# Mutating a helical minibinder against a Bacilli HNH endonuclease

Target, an HNH endonuclease from Bacilli (possibly one domain of it): MEHKSLQSLVFQELRKLMESKIPNRTVEYLDSRISRYSMKSGKCEITKQFLPAKAVHCHHYLPKSLGGDDKFDNLRIIHKDIHLLIHTTNKMIIDHYVHELKLVPEQIAKINLYRKMCNLQNIQ

Starting binder, 85 residues: DEFYEAIKTFLLLIIFFLSISSKSVSKEIIKKLKEFLKDFIDFAKEASKTSSPEEFEKKVKRWFQKNYATVLKDAVKLIEKSEKQ

In silico complex, binder last:
């Protein structure tokens, strides 16, 4: 069994992120995404689980519709399922993902900080 | 400390890149790192002359965050180029 360091895994996924093209995104956004992903060691900022490139969502903390920018400090690397939890108002979906992801109160509190920035009610 | 962890992660990635690279590719990566560090020092010197301590810390952090991706992209491209030989 080949041993792989965290840095080796991050390198592999960074290559994929650098090759992916996201339409209608600025160079600043794409560069900030690379910087934040690598500075977080490829881990979801809420669950702390390592994210392959296909599971990465680079989330605007303050939404662009509310004046958010593409700078590093306004971006968060999160799992795409966490992104869904931040934005959904469907209680059945919320309850499903809180259970399935086995979210603990500290993680729910972080999600609620993100939801508050989007003017959404806290989840339980 | 988030900024400290970011610097540590950057250094660990650079060390990893050097560890998997040939001698000639490593020299090119080190050249890119030297250019980045020179630009950082030049920026930090100017910022220290024109900023309060709080403003200085904010400017330096933001500069590093903005310019970090370029160094990583250059290093990755150098490694990929050598893999295709």
């Amino acid at each position: 069994m080949e041993h792989k360091s965290l840095q080796s895994l991050v390198f592999q996924e960074l290559r994929k992120l650098m090759e992916s093209k996201i339409p209608n995104r600025t160079v600043e956004y794409l560069d900030s995404r690379i910087s934040r992903y690598s500075m977080k060691s490829g881990k979801c900022e809420i669950t702390k689980q390592f994210l392959p490139a296909k599971a990465v969502h680079c989330h605007h903390y303050l939404p662009k519709s509310l004046g958010g920018d593409d700078k590093f400090d306004n971006l968060r690397i999160i799992h795409k399922d966490i992104h869904l939890l931040i934005h959904t108002t469907n209680k059945m979906i919320i309850d499903h993902y809180v259970h399935e992801l086995k979210l603990v109160p500290e993680q729910i509190a972080k999600i609620n900080l993100y939801r508050k920035m989007c003017n959404l009610q806290n989840i339980q | 400390d988030e900024f400290y962890e970011a610097i540590k992660t950057f250094l660990l990635l650079i060390i990893f890149f050097l560890s998997i690279s040939s001698k000639s590719v490593s020299k090119e990566i080190i050249k890119k790192l030297k250019e980045f560090l020179k630009d950082f020092i030049d920026f930090a010197k100017e910022a220290s002359k024109t900023s309060s301590p709080e403003e200085f810390e904010k400017k330096v952090k933001r500069w590093f965050q903005k310019n970090y991706a370029t160094v990583l992209k250059d290093a990755v491209k150098l490694i990929e180029k050598s893999e295709k030989q």

The site was a mostly helical face of the target. Binder helix 1 lay across the target's Gln7, Ser8, Val10, Phe11 and Met39, while helix 3 covered Phe11, Met18, Ile34, Ser35, Ser38, Met39 and Phe72. The target's Arg15, Asp31, Arg36 and Lys40 provided salt bridges.

All structures and binding outcomes here were computed by a prediction model, and none was measured in an assay. Each variant was compared with the parent sequence, meaning the best design up to that point.

## 1. Phe16Leu

With Phe16Leu, the binder was predicted to underperform the parent sequence. Phe16, in binder helix 1, had rested against the target's Gln7, Ser8 and Phe11. Leucine still reached Gln7 and Phe11 but lost Ser8. It is hydrophobic too, so the likely shortcoming was shape: a branched side chain covers this surface differently from a flat ring.

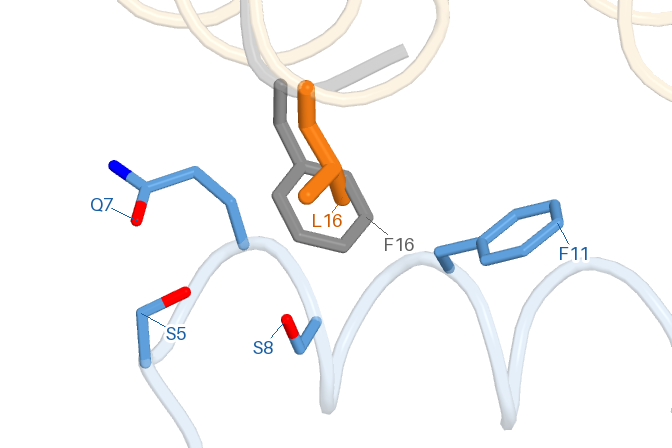
Phe16Leu near the target's Gln7, Ser8 and Phe11, with the old side chain gray, the new one orange and target residues blue. In every panel, a dashed line is a polar contact in that particular model; the text counts only contacts that most of the models share.

## 2. Phe16Glu

The Phe16Glu variant was dropped, with far worse predicted binding. Glutamate kept the target's Gln7 and Ser8 but let go of Phe11. It probably paid for bringing a charge beside a hydrophobic patch without forming a salt bridge.

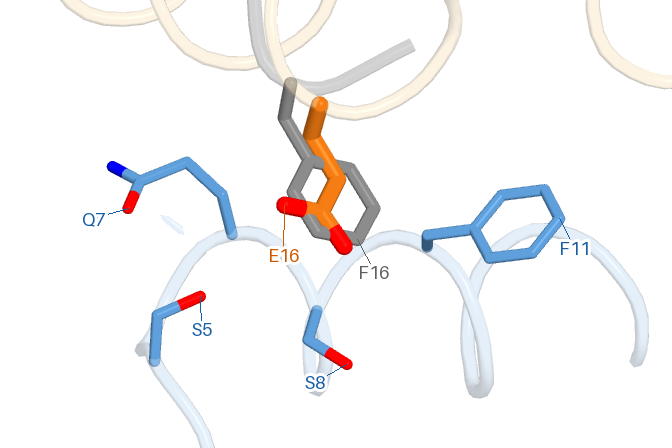
Phe16Glu with the target's Gln7, Ser8 and Phe11.

## 3. Glu80Ile

In terms of predicted binding, Glu80Ile was neither a gain nor a loss. Glu80, in helix 3, had formed a salt bridge with the target's Arg15 while sitting near the like-charged Glu19. Isoleucine stayed against Arg15, and binder Lys77 picked up Met18. Removing an attraction and a repulsion together may have roughly canceled out. The parent kept Glu80.

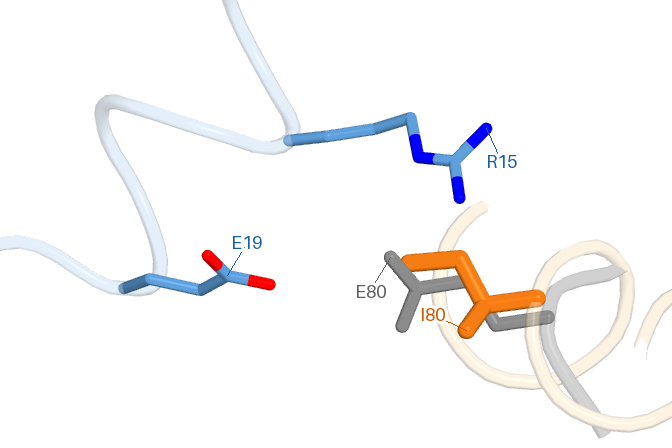
Glu80Ile with the target's Arg15 and Glu19.

## 4. Arg62Leu + Tyr68Phe + Ile79Phe

With Arg62Leu + Tyr68Phe + Ile79Phe, the binder was expected to bind less well than the parent. In helix 3, position 62 lost its marginal contact with the target's Asp73, position 68 kept Met39 but lost Ser35 and Ser38, and position 79 stayed on Phe11.

Elsewhere, binder Phe64 left Met39, Thr9 reached Ser41, and Gln65 gained a hydrogen bond to Asp73. Poorer coverage around the target's Ser35 and Ser38 could have mattered, but no mutation was isolated.

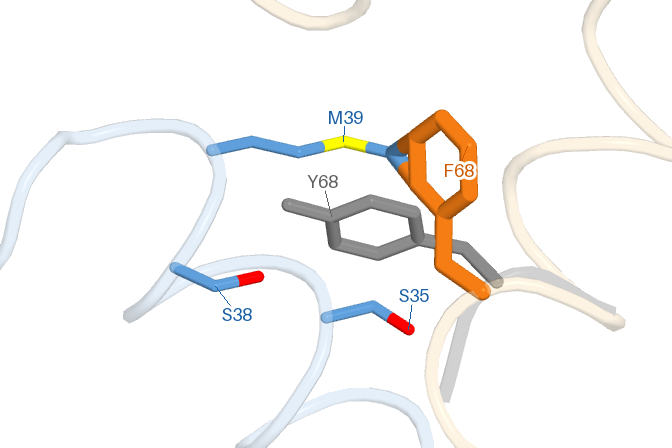
Tyr68Phe with the target's Ser35, Ser38 and Met39.

## 5. Glu80Tyr

The Glu80Tyr variant brought no predicted gain or loss and was set aside. Like isoleucine, tyrosine lay against the target's Arg15, giving up both the salt bridge and the repulsion from Glu19. Binder Val76 also reached Arg15, and Lys77 reached Met18. Position 80 appeared tolerant of quite different side chains.

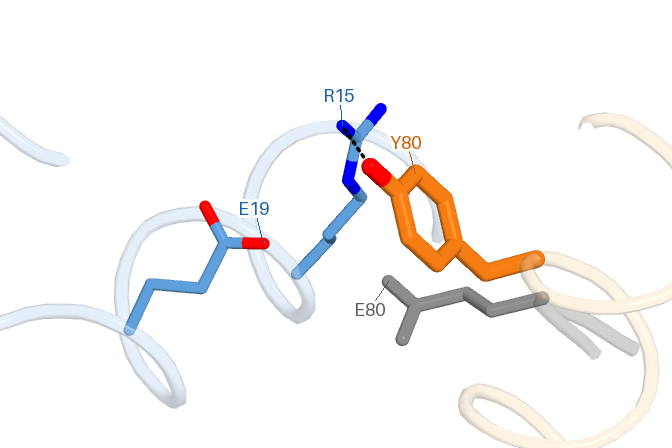
Glu80Tyr with the target's Arg15 and Glu19.

## 6. Gln65His

For predicted binding, Gln65His was an improvement, and this variant became the parent sequence. Both side chains, in helix 3, touched the target's Met39 and Phe72, and the backbone hydrogen bond to Ser35 remained. The contacts therefore did not explain the gain. A flat, less flexible imidazole may simply have fitted better beside those hydrophobic residues.

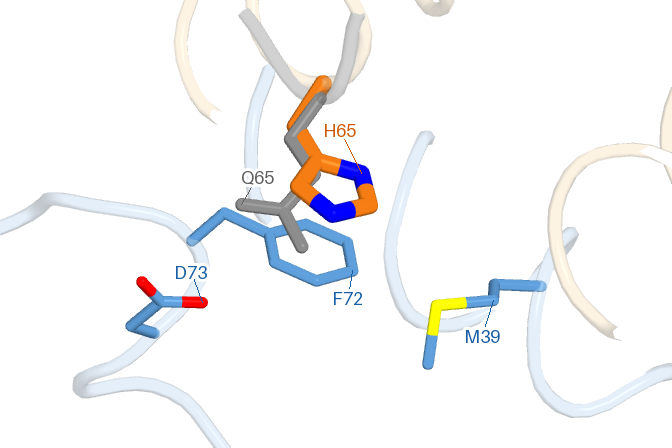
Gln65His with the target's Met39, Phe72 and Asp73.

## 7. Lys73Arg

With Lys73Arg, the binder was predicted to perform like the parent, which kept its lysine. Either residue at this helix 3 position can lay its aliphatic stem against the target's Met18 and pair its charge with Asp31, and both did. A hydrogen bond from binder Tyr68 to the target's Ser38, present in the new parent, disappeared without an evident net cost.

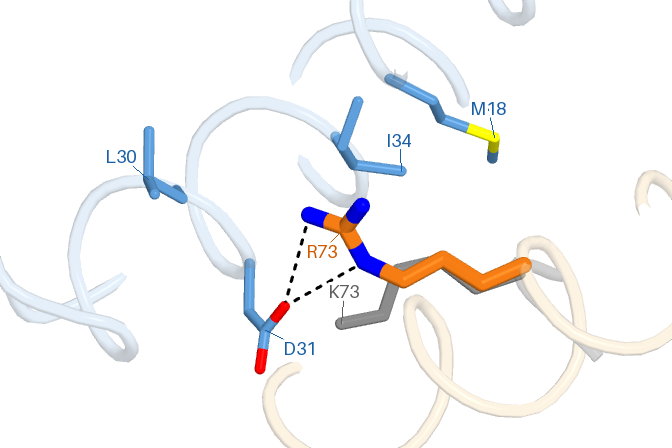
Lys73Arg with the target's Met18, Asp31 and Ile34.

## 8. Tyr68Arg + Val76Gln + Ile79Phe

The Tyr68Arg + Val76Gln + Ile79Phe variant was rejected, with much weaker predicted binding. The model could not place it reliably, so its contacts were unknown. In the parent, Tyr68 had hydrogen-bonded to the target's Ser38, Val76 had touched Phe11 and Met18, and Ile79 had touched Phe11. A polar glutamine on that hydrophobic patch was one suspect, though the new charge at 68 or extra bulk at 79 could also have hurt.

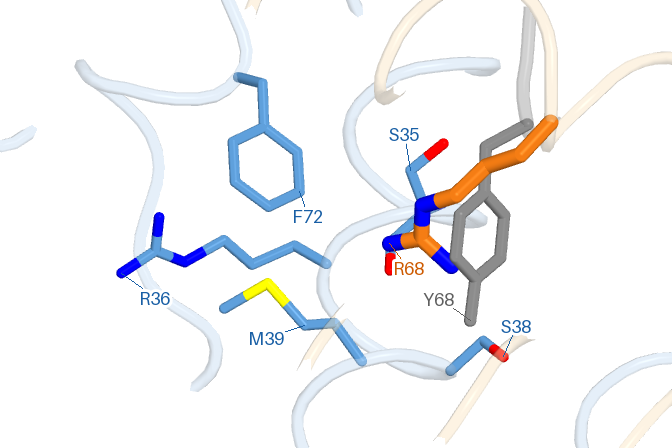
Tyr68Arg, overlaid on the earlier design's pose, with the target's Ser35, Ser38 and Met39.

## 9. Ala6Pro + Leu72Ile + Val76Ala

In predicted binding, Ala6Pro + Leu72Ile + Val76Ala was a large step backward. Pro6 still met the target's Met39, but Ala76 held only Met18, losing Phe11. Position 72 went from grazing Met18, Ile34 and Ser38 to grazing Leu14 and Ile34.

In helix 1, binder Glu2 lost its salt bridges to Arg36 and Lys40, and Leu13 lost Val10. Proline lacks a backbone NH and may have distorted that helix, while alanine may have left a gap over Phe11. These effects could not be separated.

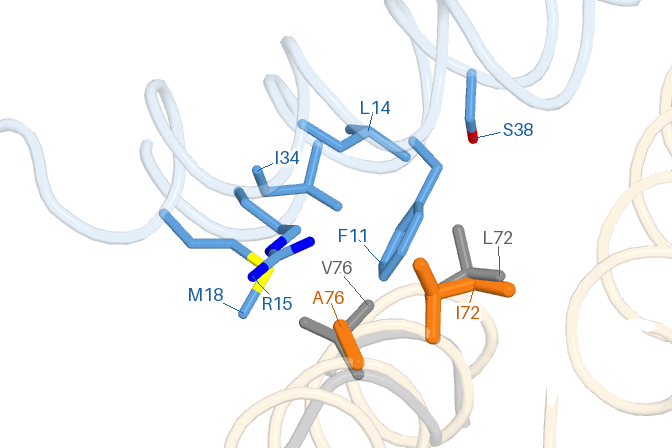
Val76Ala and Leu72Ile with the target's Phe11, Leu14, Met18 and Ile34.

## 10. Leu13Glu + Ile20Phe + Leu72Glu

With Leu13Glu + Ile20Phe + Leu72Glu, the binder was predicted to fall far short of the parent, and no trustworthy docked arrangement emerged. Previously, Leu13 had contacted the target's Gln7 and Val10, Ile20 had met Phe11, and Leu72 had sat just off Met18, Ile34 and Ser38. Putting carboxylates in these largely nonpolar surroundings was plausibly costly, although crowding by Phe20 could not be excluded.

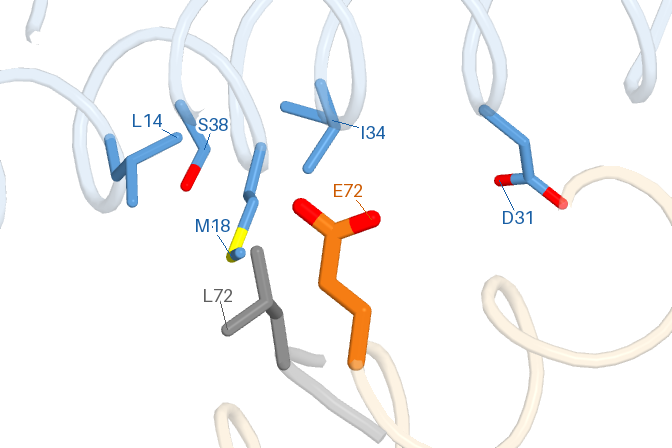
Leu72Glu, overlaid on the earlier design's pose, with the target's Leu14, Met18 and Ile34.

## 11. Ala6Ser + Leu12Glu + Tyr68Val

The Ala6Ser + Leu12Glu + Tyr68Val variant was a keeper, with far better predicted binding, and became the parent sequence. Ser6 kept the target's Met39 and Glu12 kept Gln7. Val68 gave up tyrosine's contact and hydrogen bond with Ser38 and sat against Ser35 instead.

Binder Phe10 now reached Met39 and Lys73 added Ile34, although Glu2 came near the target's like-charged Asp73. A smaller residue at 68 may have let the helices settle more snugly, but the gain belonged to the three mutations together.

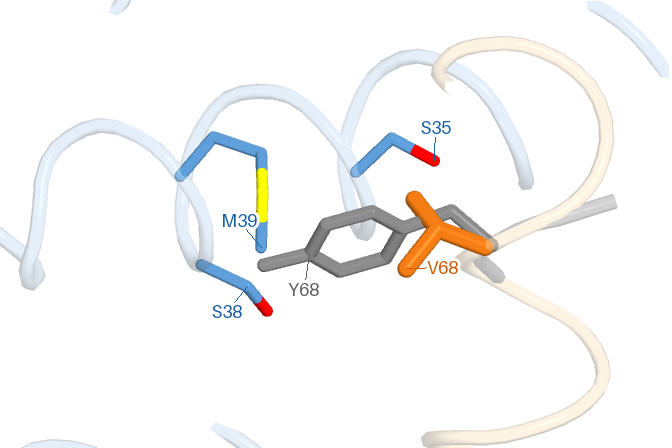
Tyr68Val with the target's Ser35, Ser38 and Met39.

## 12. Phe16His

As far as predicted binding went, Phe16His made little difference, and Phe16 stayed. Histidine retained the target's Gln7 and Ser8 but lost Phe11. Glutamate had done the same and fared far worse, albeit in an earlier parent. That suggested a flat, largely uncharged ring mattered more here than the Phe11 contact itself.

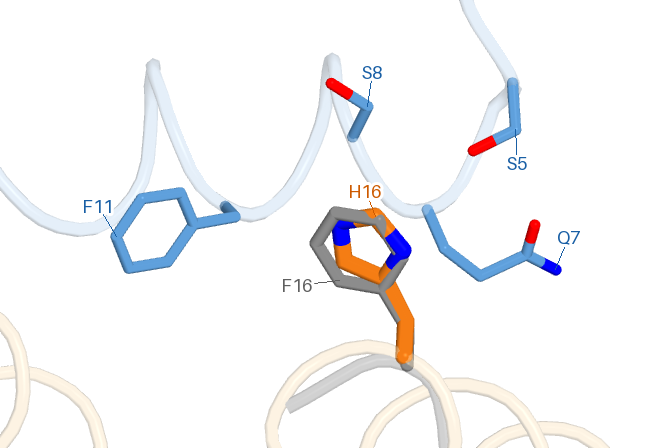
Phe16His with the target's Gln7, Ser8 and Phe11.

## 13. Phe16Tyr

With Phe16Tyr, the binder was expected to match the parent, so the mutation was not adopted. Tyrosine preserved the contacts with the target's Gln7, Ser8 and Phe11. Its hydroxyl brought no apparent benefit, consistent with the ring doing the work.

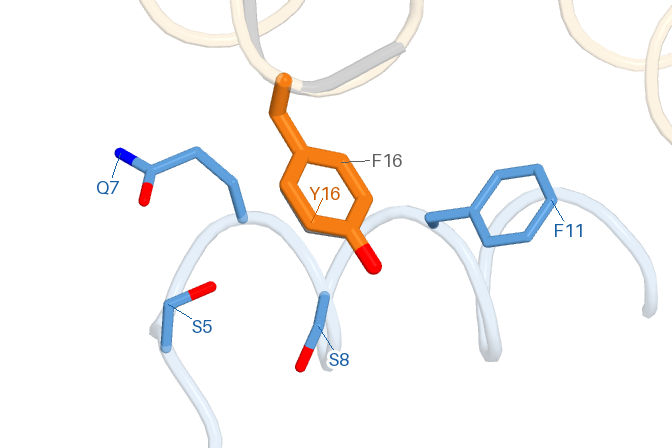
Phe16Tyr with the target's Gln7, Ser8 and Phe11.

## 14. Phe10Lys

The Phe10Lys variant was discarded, as its predicted binding was far worse. Phe10, in helix 1, had lain against the target's Met39, and with lysine the model found no convincing placement for the binder. An aromatic ring suits methionine's nonpolar, polarizable side chain, whereas lysine's charge is costly to bury.

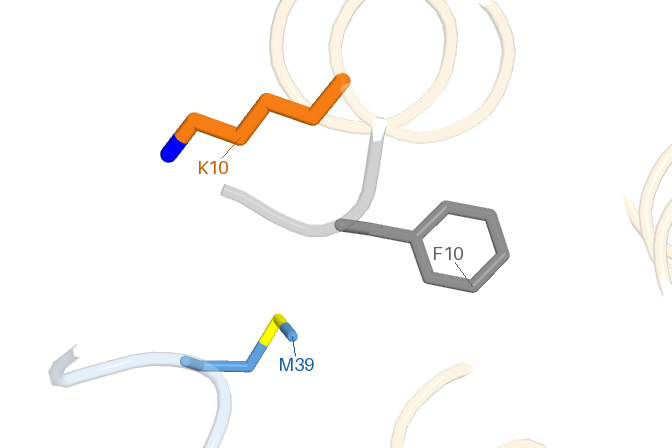
Phe10Lys, overlaid on the earlier design's pose, with the target's Met39.

## 15. Phe10Arg

In terms of predicted binding, Phe10Arg was a major setback. Again the complex could not be modelled with confidence, so arginine's flat guanidinium was apparently no substitute for the ring beside the target's Met39. Both results pointed to a need for hydrophobicity at position 10, whether for the interface or for the binder's own fold.

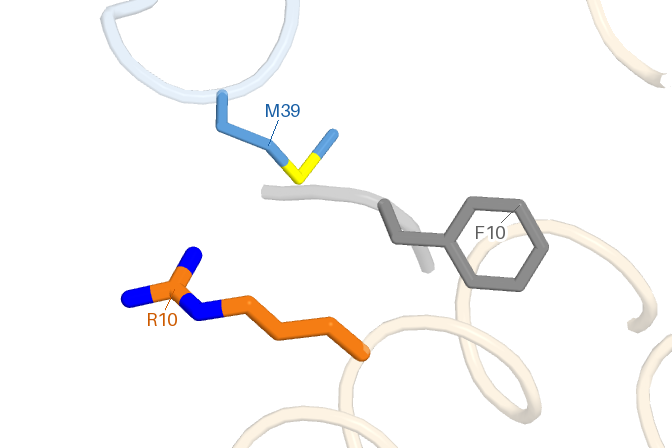
Phe10Arg, overlaid on the earlier design's pose, with the target's Met39.

## 16. Lys77Ser

With Lys77Ser, the binder was predicted to do about as well as the parent, and Lys77 was retained. The lysine, in helix 3, had leaned on the target's Met18, which the shorter serine only brushed. That contact seemed dispensable, perhaps because binder Lys73 and Val76 also covered Met18.

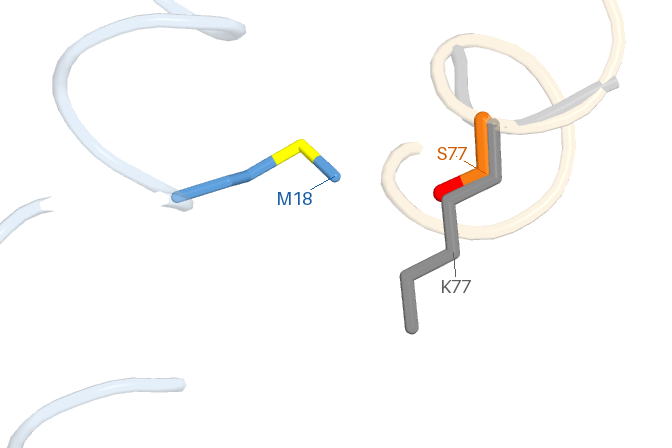
Lys77Ser with the target's Met18.

## 17. Ser6Thr + Phe16Met + Phe17Ile

The Ser6Thr + Phe16Met + Phe17Ile variant was dropped for weaker predicted binding. All three helix 1 positions kept their target partners: Met39 for Thr6, Phe11 for Ile17, and Gln7, Ser8 and Phe11 for Met16.

Elsewhere, binder Glu2 lost both its salt bridge with Arg36 and its repulsion from Asp73, Lys77 left Met18, and Leu72 gained Leu14. The decline fitted a preference for a ring at 16, but the other mutations could equally have caused it.

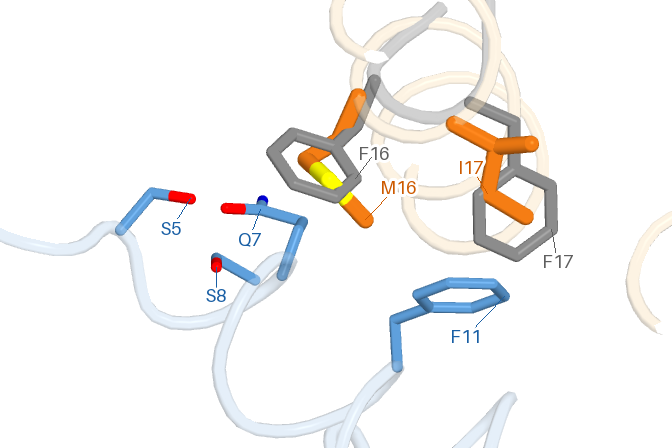
Phe16Met and Phe17Ile with the target's Gln7, Ser8 and Phe11.

## 18. Ser48Ala + Glu57Tyr + Glu80Ile

For predicted binding, Ser48Ala + Glu57Tyr + Glu80Ile was neither better nor worse, and the parent stood. Positions 48 (helix 2) and 57 (helix 3) made no lasting target contact before or after. Ile80 again rested on the target's Arg15, with neither the salt bridge nor the repulsion from Glu19, echoing its neutral result alone.

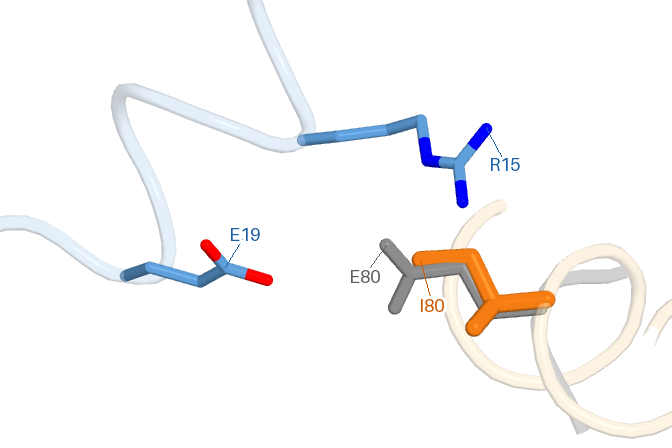
Glu80Ile with the target's Arg15 and Glu19.

## The final design and what the target wants

The best design was variant 11, carrying Ala6Ser + Leu12Glu + Gln65His + Tyr68Val. It was predicted to bind far better than the starting binder, with a confidently modelled interface.

Final binder: DEFYESIKTFLELIIFFLSISSKSVSKEIIKKLKEFLKDFIDFAKEASKTSSPEEFEKKVKRWFHKNVATVLKDAVKLIEKSEKQ

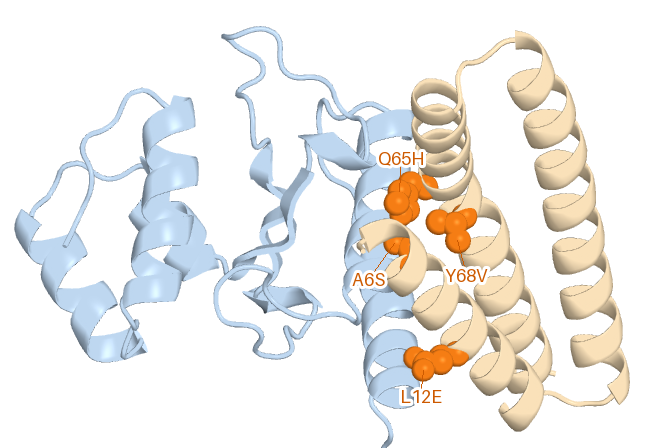
The final complex, with the target pale blue, the binder pale orange and side chains that differ from the start as orange spheres.

The predictions favored hydrophobic cover for two parts of the target. Around its Val10, Phe11 and Met18, this came from binder Leu13, Phe16, Phe17, Ile20, Val76 and Ile79. Position 16 did best with a ring (Phe, Tyr or His), while the others were changed only in combinations, leaving their individual importance uncertain. Around the target's Met39 and Phe72, the predictions favored Phe over Lys or Arg at binder position 10, and His over Gln at 65. Small residues at 6 and 68 and glutamate at 12 were favored as a set.

Salt bridges completed the modelled interface, joining binder Glu2 to Arg36 and Lys40, Arg62 to Asp73, Lys73 to Asp31, and Glu80 and Glu83 to Arg15. There was latitude here: position 73 accepted Arg, position 80 accepted Ile or Tyr, and nearby 77 accepted Ser.

The predictions argued most clearly against positive charge at binder position 10 and against Glu or Leu at 16. More tentatively, they disfavored proline at 6, acidic residues at 13 and 72, arginine at 68, a smaller or polar residue at 76, and phenylalanine at 20 or 79.